# Nanobody mutations against UPF0235 protein SAMN02745702_02688

The target is UPF0235 protein SAMN02745702_02688 from Desulfovibrionaceae.

Target sequence: MPLPEYAKQHDSEHWTLDVWVQPGAKKSQVEGLHDGCLKIRLMAPAVENKANKALVAFIAKELSLKKNKVQIFRGEKNRRKTVMVEAGAEPSWPV

Starting nanobody, numbered sequentially rather than by an antibody scheme: QVQLQESGGGLEQPGGSLRLSCATSGVTSNIFRIGWYRQAPGKQRELVATFLFVSSINYADFVEGRFTISRDNAKNTVYLQMNGLRPEDTAVYYCHAYILSEESDEFQDYWGQGTQVTVSS

All structures and binding outcomes described here are computed predictions, not measurements.

## Trial 1: N30M/S56N

N30M/S56N underperforms the starting design in silico. In the binder's CDR1, N30 lies against target F73 and hydrogen-bonds to its backbone. Methionine keeps the contact but loses the bond, and binder F32 parts from target H14. Neither residue at CDR2 position 56 engages the target steadily, so the missing hydrogen bond is the likelier cause.

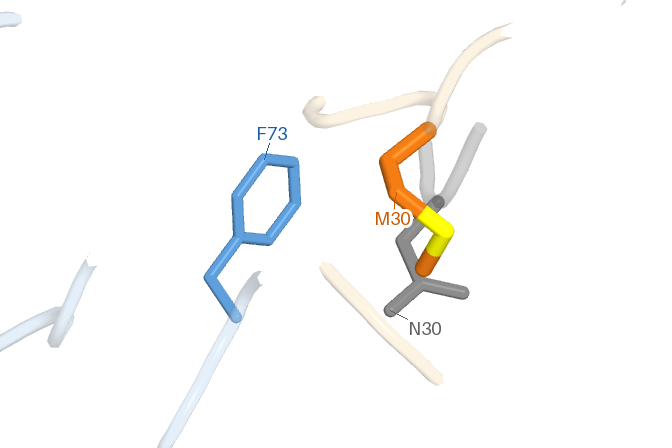
N30M beside target F73, with the old side chain in gray, the new one in orange and target residues in blue. The close-ups each come from a single predicted structure, whose polar contacts are dashed; the text counts only contacts that most of the models share.

## Trial 2: E102W/F107I

The CDR3 pair E102W/F107I ranks far below the starting design. Binder E102 forms a salt bridge with target R74, while F107 rests against target H10, T16 and F73. The mutations remove a charge and a broad aromatic face together, and no reliable complex is predicted. Either loss could be responsible.

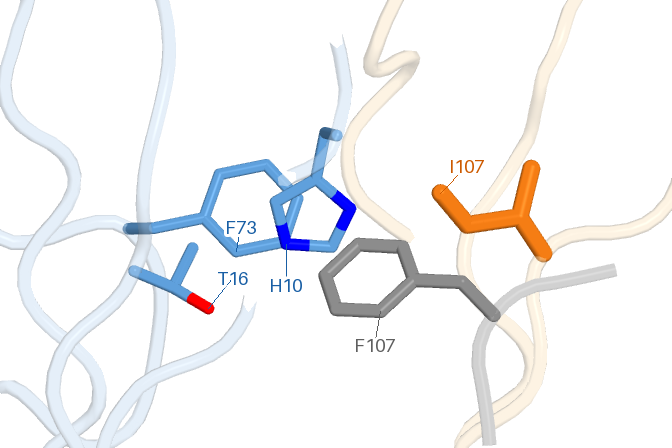
F107I with target H10, T16 and F73.

## Trial 3: R33T/L100Y

R33T/L100Y also underperforms by a wide margin. Threonine cannot reproduce the salt bridge from binder R33, in CDR1, to target D11. In CDR3, tyrosine puts a larger, rigid ring where L100 fits against target F73 and R74. The variant's placement is uncertain, so lost charge pairing and possible crowding cannot be told apart.

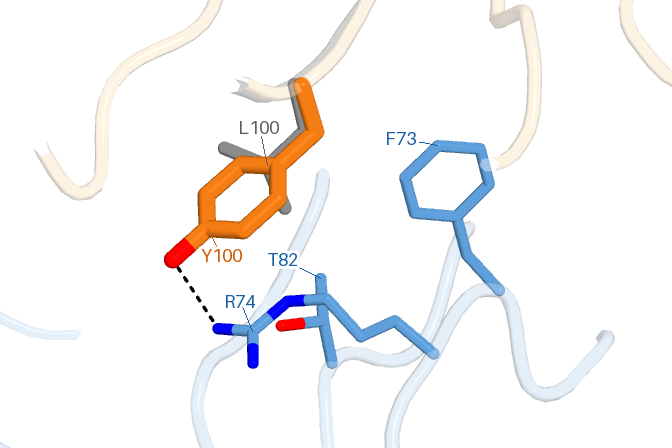
L100Y near target F73, R74 and T82.

## Trial 4: F53E/D105S

With F53E/D105S, the design ranks much lower and has no dependable binding geometry. Binder F53, in CDR2, covers target Q71, I72, F73 and M84, a largely nonpolar patch where a carboxylate would probably be costly to bury. In CDR3, serine gives up the salt bridges from D105 to target R74 and R80, although it also removes a negative charge close to target D18.

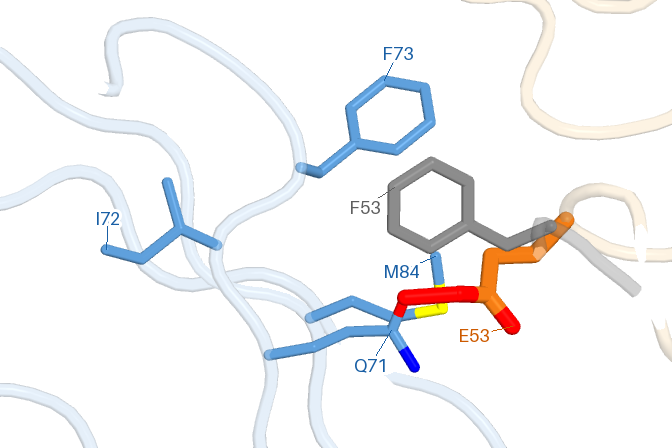
F53E with target Q71, I72, F73 and M84.

## Trial 5: F32Y/L52M

F32Y/L52M heavily underperforms the starting design in silico. Binder F32 sits among target H10, H14, F73 and M84, and L52 in CDR2 also touches H14. Both mutations look conservative, yet the model cannot settle on a complex. The added hydroxyl may lack room, or flexible methionine may fit H14 less well than leucine.

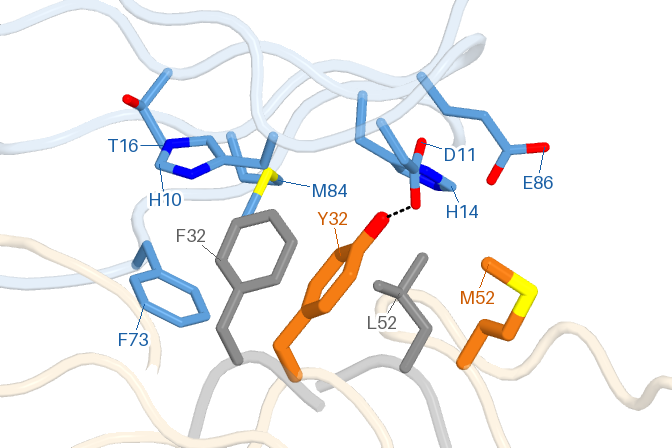
F32Y/L52M amid target H10, D11, H14, T16, F73, M84 and E86.

## Trial 6: F32Y/L100W

F32Y/L100W likewise ranks far lower, without a trustworthy predicted arrangement. Tryptophan demands much more space than binder L100 occupies beside target F73 and R74. Tyrosine at 32 and an aromatic residue at 100 have each now appeared in two large setbacks. This suggests limited room around target F73, though neither change is tested alone.

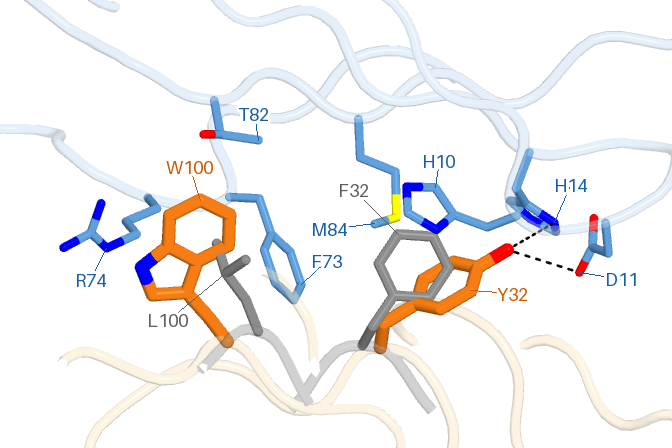
F32Y/L100W with target H10, D11, H14, F73, R74, T82 and M84.

## Trial 7: Y98F/D105E

Y98F/D105E underperforms severely. In CDR3, phenylalanine lacks the hydroxyl with which Y98 can hydrogen-bond to target H10. Glutamate retains the charge of binder D105 but extends it by one carbon, in a spot near both the target's arginines and its acidic D18. The predicted docking is unreliable, and the old contacts do not explain so large a drop.

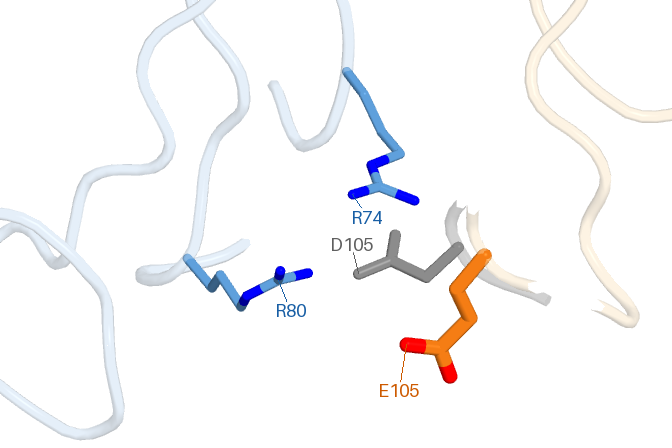
D105E beside target R74 and R80, with the variant laid onto the earlier design's pose.

## Trial 8: N30L/F32L

Two leucines in CDR1, N30L/F32L, rank far below the starting design. Binder L30 touches target F73 and M84 but makes no hydrogen bond to the F73 backbone. L32 keeps target H14 and M84 while losing H10 and F73.

The whole binder shifts: its F53 leaves target F73 and gains E86, its Y98 loses the hydrogen bond to H10, and its L100 loses contact with R74. The new nonpolar contacts apparently do not compensate for this rearrangement.

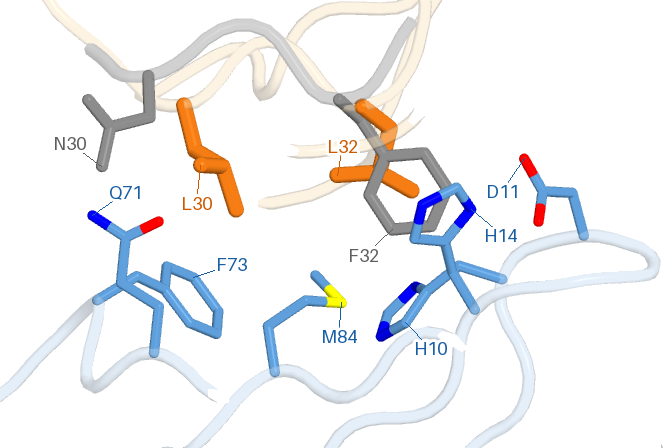
N30L/F32L near target H10, D11, H14, Q71, F73 and M84, with the old binder laid onto the new pose.

## Trial 9: F53V

F53V on its own ranks lower than the starting design. Valine still reaches target F73 and M84, but no longer Q71 or I72. Binder D105 also ceases to sit close to the like-charged target D18, yet the net effect is unfavorable. Position 53 seems to need the reach of a large side chain as well as nonpolar character.

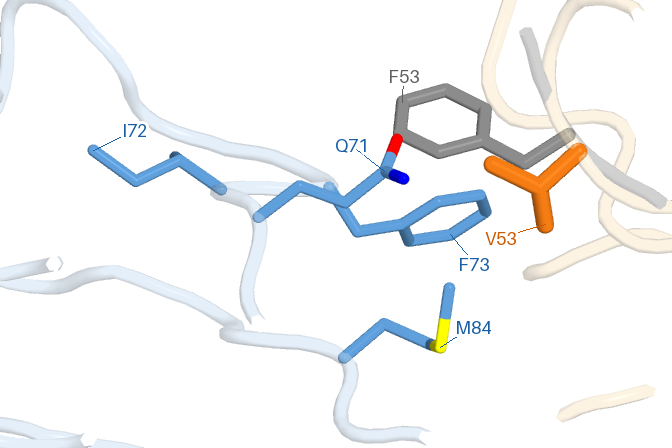
F53V against target Q71, I72, F73 and M84.

## Trial 10: N30G/F32L

N30G/F32L outperforms the starting design in silico and becomes the best design so far. Binder G30 hydrogen-bonds to target F73 backbone to backbone, taking over the anchoring role of asparagine. L32 retains only target H14, while binder F53 gains H14, K69 and E86. The improvement comes despite the loss of binder Y98's contacts with target H10 and of the salt bridge from binder E102 to target R74.

This variant differs from trial 8 only at position 30, so glycine is strongly preferred to leucine alongside L32. Having no side chain probably lets the loop approach the target strand closely. Whether F32L itself helps remains unresolved.

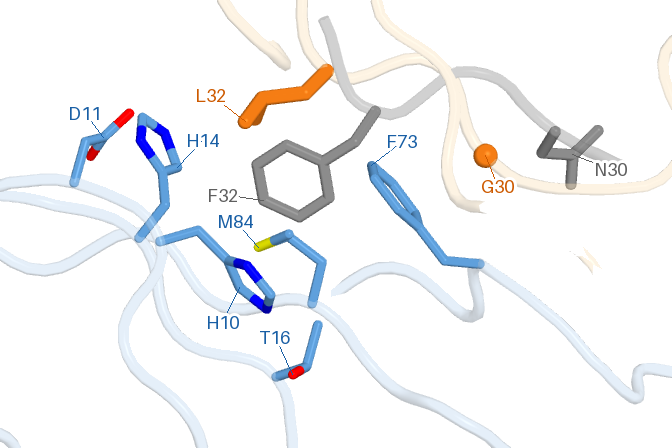
N30G/F32L with target H10, D11, H14, T16, F73 and M84.

## Trial 11: S29D/S55K

Added to N30G/F32L, S29D/S55K ranks much lower than the best design so far. Binder S29 in CDR1 only grazes target F73, and S55 in CDR2 has no lasting contact. With both serines replaced by charged residues, the model finds no convincing way to dock the binder. The sparse original contacts offer little explanation.

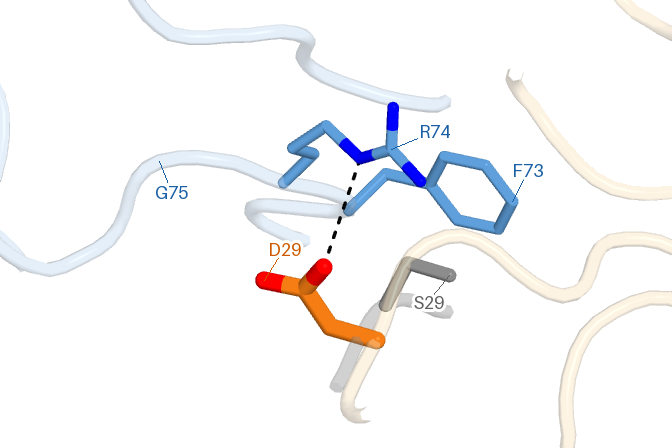
S29D near target F73, R74 and G75.

## Trial 12: V54L/D105R

V54L/D105R underperforms greatly, leaving the binding mode undefined. Leucine enlarges a CDR2 residue that just brushes target N68 and Q71. Arginine reverses the charge of binder D105, which in the best design so far lies near target D18 and pairs with R74. A positive charge might suit D18, but it would be expected to repel R74.

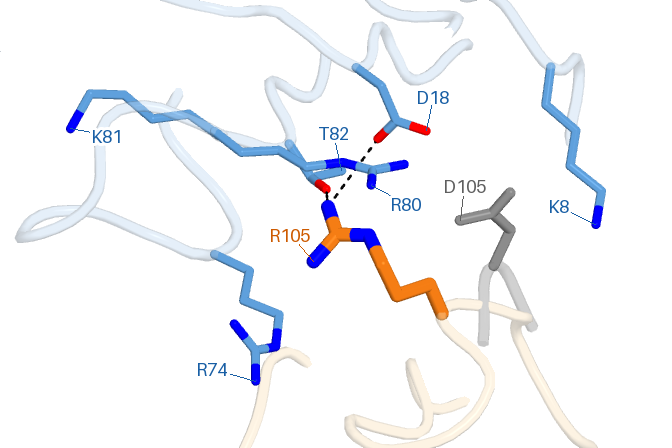
D105R among target K8, D18, R74, R80, K81 and T82.

## Trial 13: S29D

Even alone, S29D ranks far lower. The aspartate trades serine's faint contact with target F73 for a salt bridge with R74, and binder L32 gains contact with F73. CDR3 rearranges, however: D105 loses its salt bridge to target R74, S104 loses its backbone hydrogen bond to it, and L100 gains such a bond but leaves F73.

The new acid appears to compete with CDR3 for the same arginine. A new salt bridge can be a poor bargain when its partner is already well engaged.

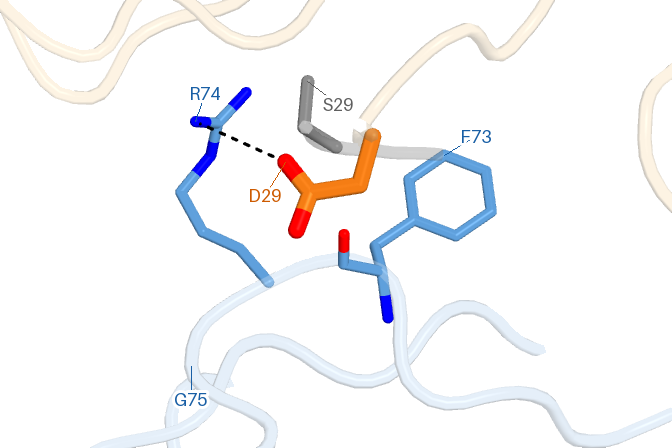
S29D with target F73, R74 and G75.

## Trial 14: D105R

D105R by itself underperforms the best design so far by a large margin. Binder R105 lies against target R74, with its positive charge close to both R74 and R80. Binder E102 regains a salt bridge to R74, but S104 loses its backbone hydrogen bond there. Repulsion is the likely cause, and this mutation could suffice to explain trial 12.

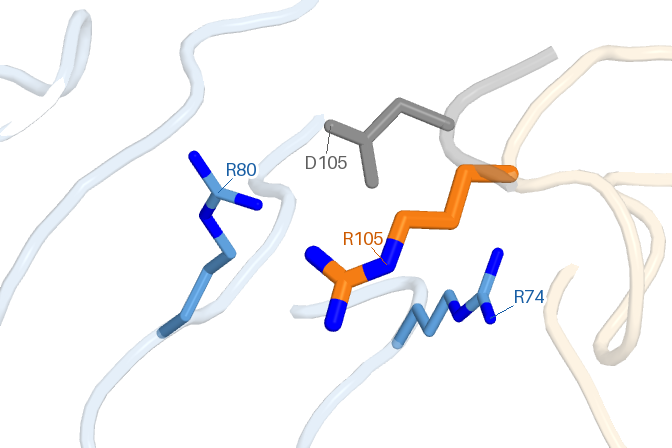
D105R beside target R74 and R80, with the old binder laid onto the new pose.

## Trial 15: V54L/E102P

V54L/E102P ranks below the best design so far. Binder L54 contacts target K69, whereas valine only skirted N68 and Q71. At CDR3 position 102, glutamate and proline both make only marginal contact with target R74. The contacts do not account for the decline, although proline may restrict the loop's shape or remove a useful negative charge.

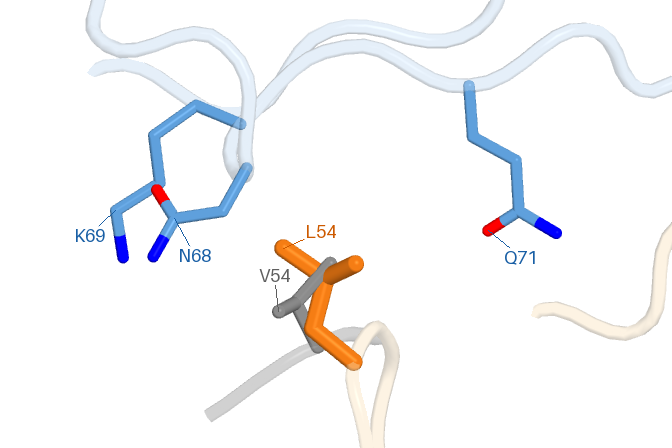
V54L near target N68, K69 and Q71.

## Trial 16: S29D/V54L

The combination S29D/V54L underperforms sharply and yields no credible complex. Both original binder residues sit at the fringe of the interface, S29 by target F73 and V54 by N68 and Q71. S29D already causes a large drop alone, so the result says little about leucine except that it offers no rescue.

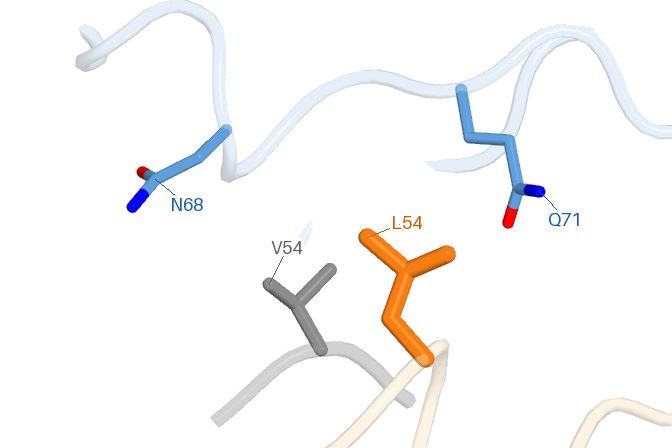
V54L with target N68 and Q71.

## Trial 17: S101Y/F107M

S101Y/F107M ranks far lower, and the binder's position is left in doubt. In CDR3, S101 hydrogen-bonds through its backbone to target R74, and F107 now lies against target H10, F73 and M84. A bulky tyrosine could disturb that backbone geometry, while methionine lacks the flat face of phenylalanine. Their separate effects are unknown.

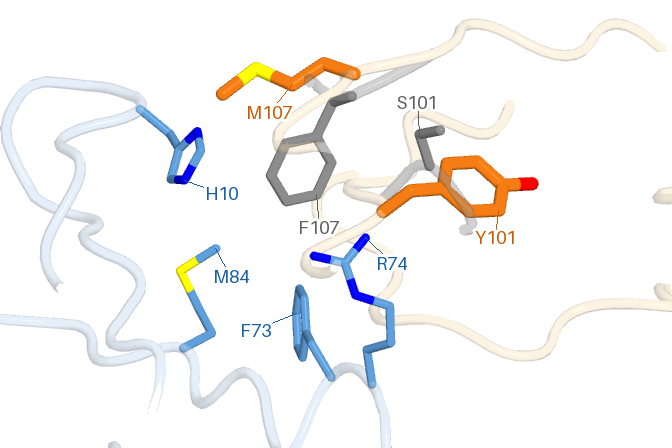
S101Y/F107M near target H10, F73, R74 and M84, with the variant laid onto the earlier design's pose.

## Trial 18: S29F/F107Y

In silico, S29F/F107Y falls far short of the best design so far, with no well-defined complex. Binder position 29 gains a large ring beside target F73, and position 107 gains a hydroxyl at its contact with target H10, F73 and M84. Isoleucine, methionine and tyrosine at 107 all accompany large drops, which hints at a specific fit for phenylalanine, though each comes with a second mutation.

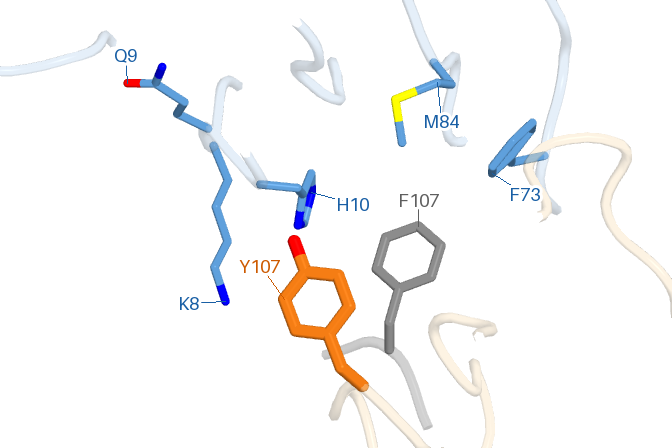
F107Y near target K8, Q9, H10, F73 and M84, with the variant laid onto the earlier design's pose.

## Trial 19: D105N

D105N outperforms the best design so far and is carried forward. Binder D105 pairs with target R74 at the price of sitting near the like-charged D18. Asparagine gives up the salt bridge but hydrogen-bonds to both residues, and its backbone bonds to target K8.

An amide can both donate and accept hydrogen bonds, which probably suits a site flanked by opposite charges. Aspartate and arginine each meet a like charge here, whereas asparagine avoids that conflict while keeping nearly the shape of aspartate.

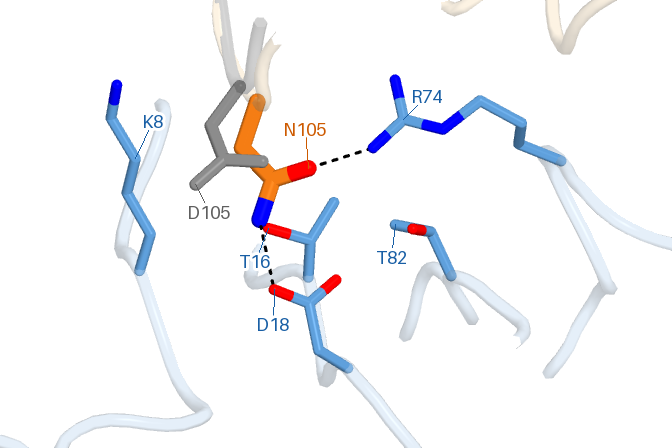
D105N among target K8, T16, D18, R74 and T82.

## The resulting design

The best design overall carries N30G/F32L/D105N. It ranks far above the starting nanobody in silico, and its interface is predicted with confidence.

Final sequence: QVQLQESGGGLEQPGGSLRLSCATSGVTSGILRIGWYRQAPGKQRELVATFLFVSSINYADFVEGRFTISRDNAKNTVYLQMNGLRPEDTAVYYCHAYILSEESNEFQDYWGQGTQVTVSS

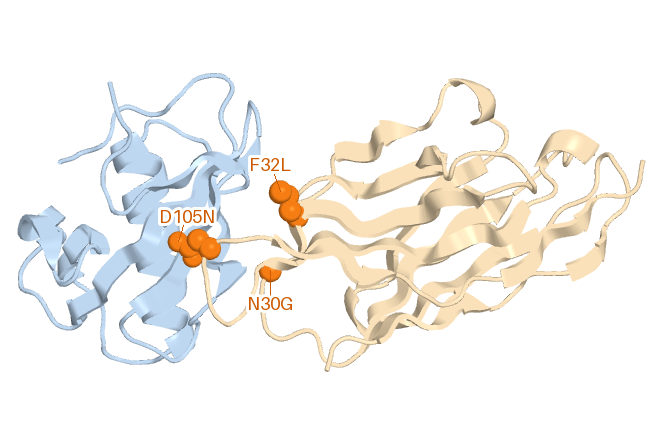
The whole final complex, with the target in pale blue, the binder in pale orange and side chains that differ from the start as orange spheres.

## What this target wants from a binder

The predictions favor close nonpolar coverage of the strand surface around target F73, M84, H10 and H14. Binder F53 spans much of it, and its large ring does better than valine. Binder F107 covers H10, F73 and M84, L100 meets F73, R74 and T82, and L32 and L52 rest against H14. Variants with tyrosine at 32, larger aromatics at 100 or any tested replacement at 107 rank far lower, although always as double mutants.

Around this patch, the predictions favor well-placed polar contacts. Both higher-ranking designs use glycine at binder position 30 to bond to the backbone of target F73, a link that methionine and leucine fail to make. Target R74 is held by the backbones of binder S101 and S104 and by N105, whose neutral amide also satisfies target D18. Salt bridges from binder R33 to target D11 and from binder E106 to target K8 complete the modelled interface.

The clearest changes to avoid are shrinking binder F53, placing a positive charge at 105 and adding an acid at 29, where it appears to draw target R74 away from CDR3.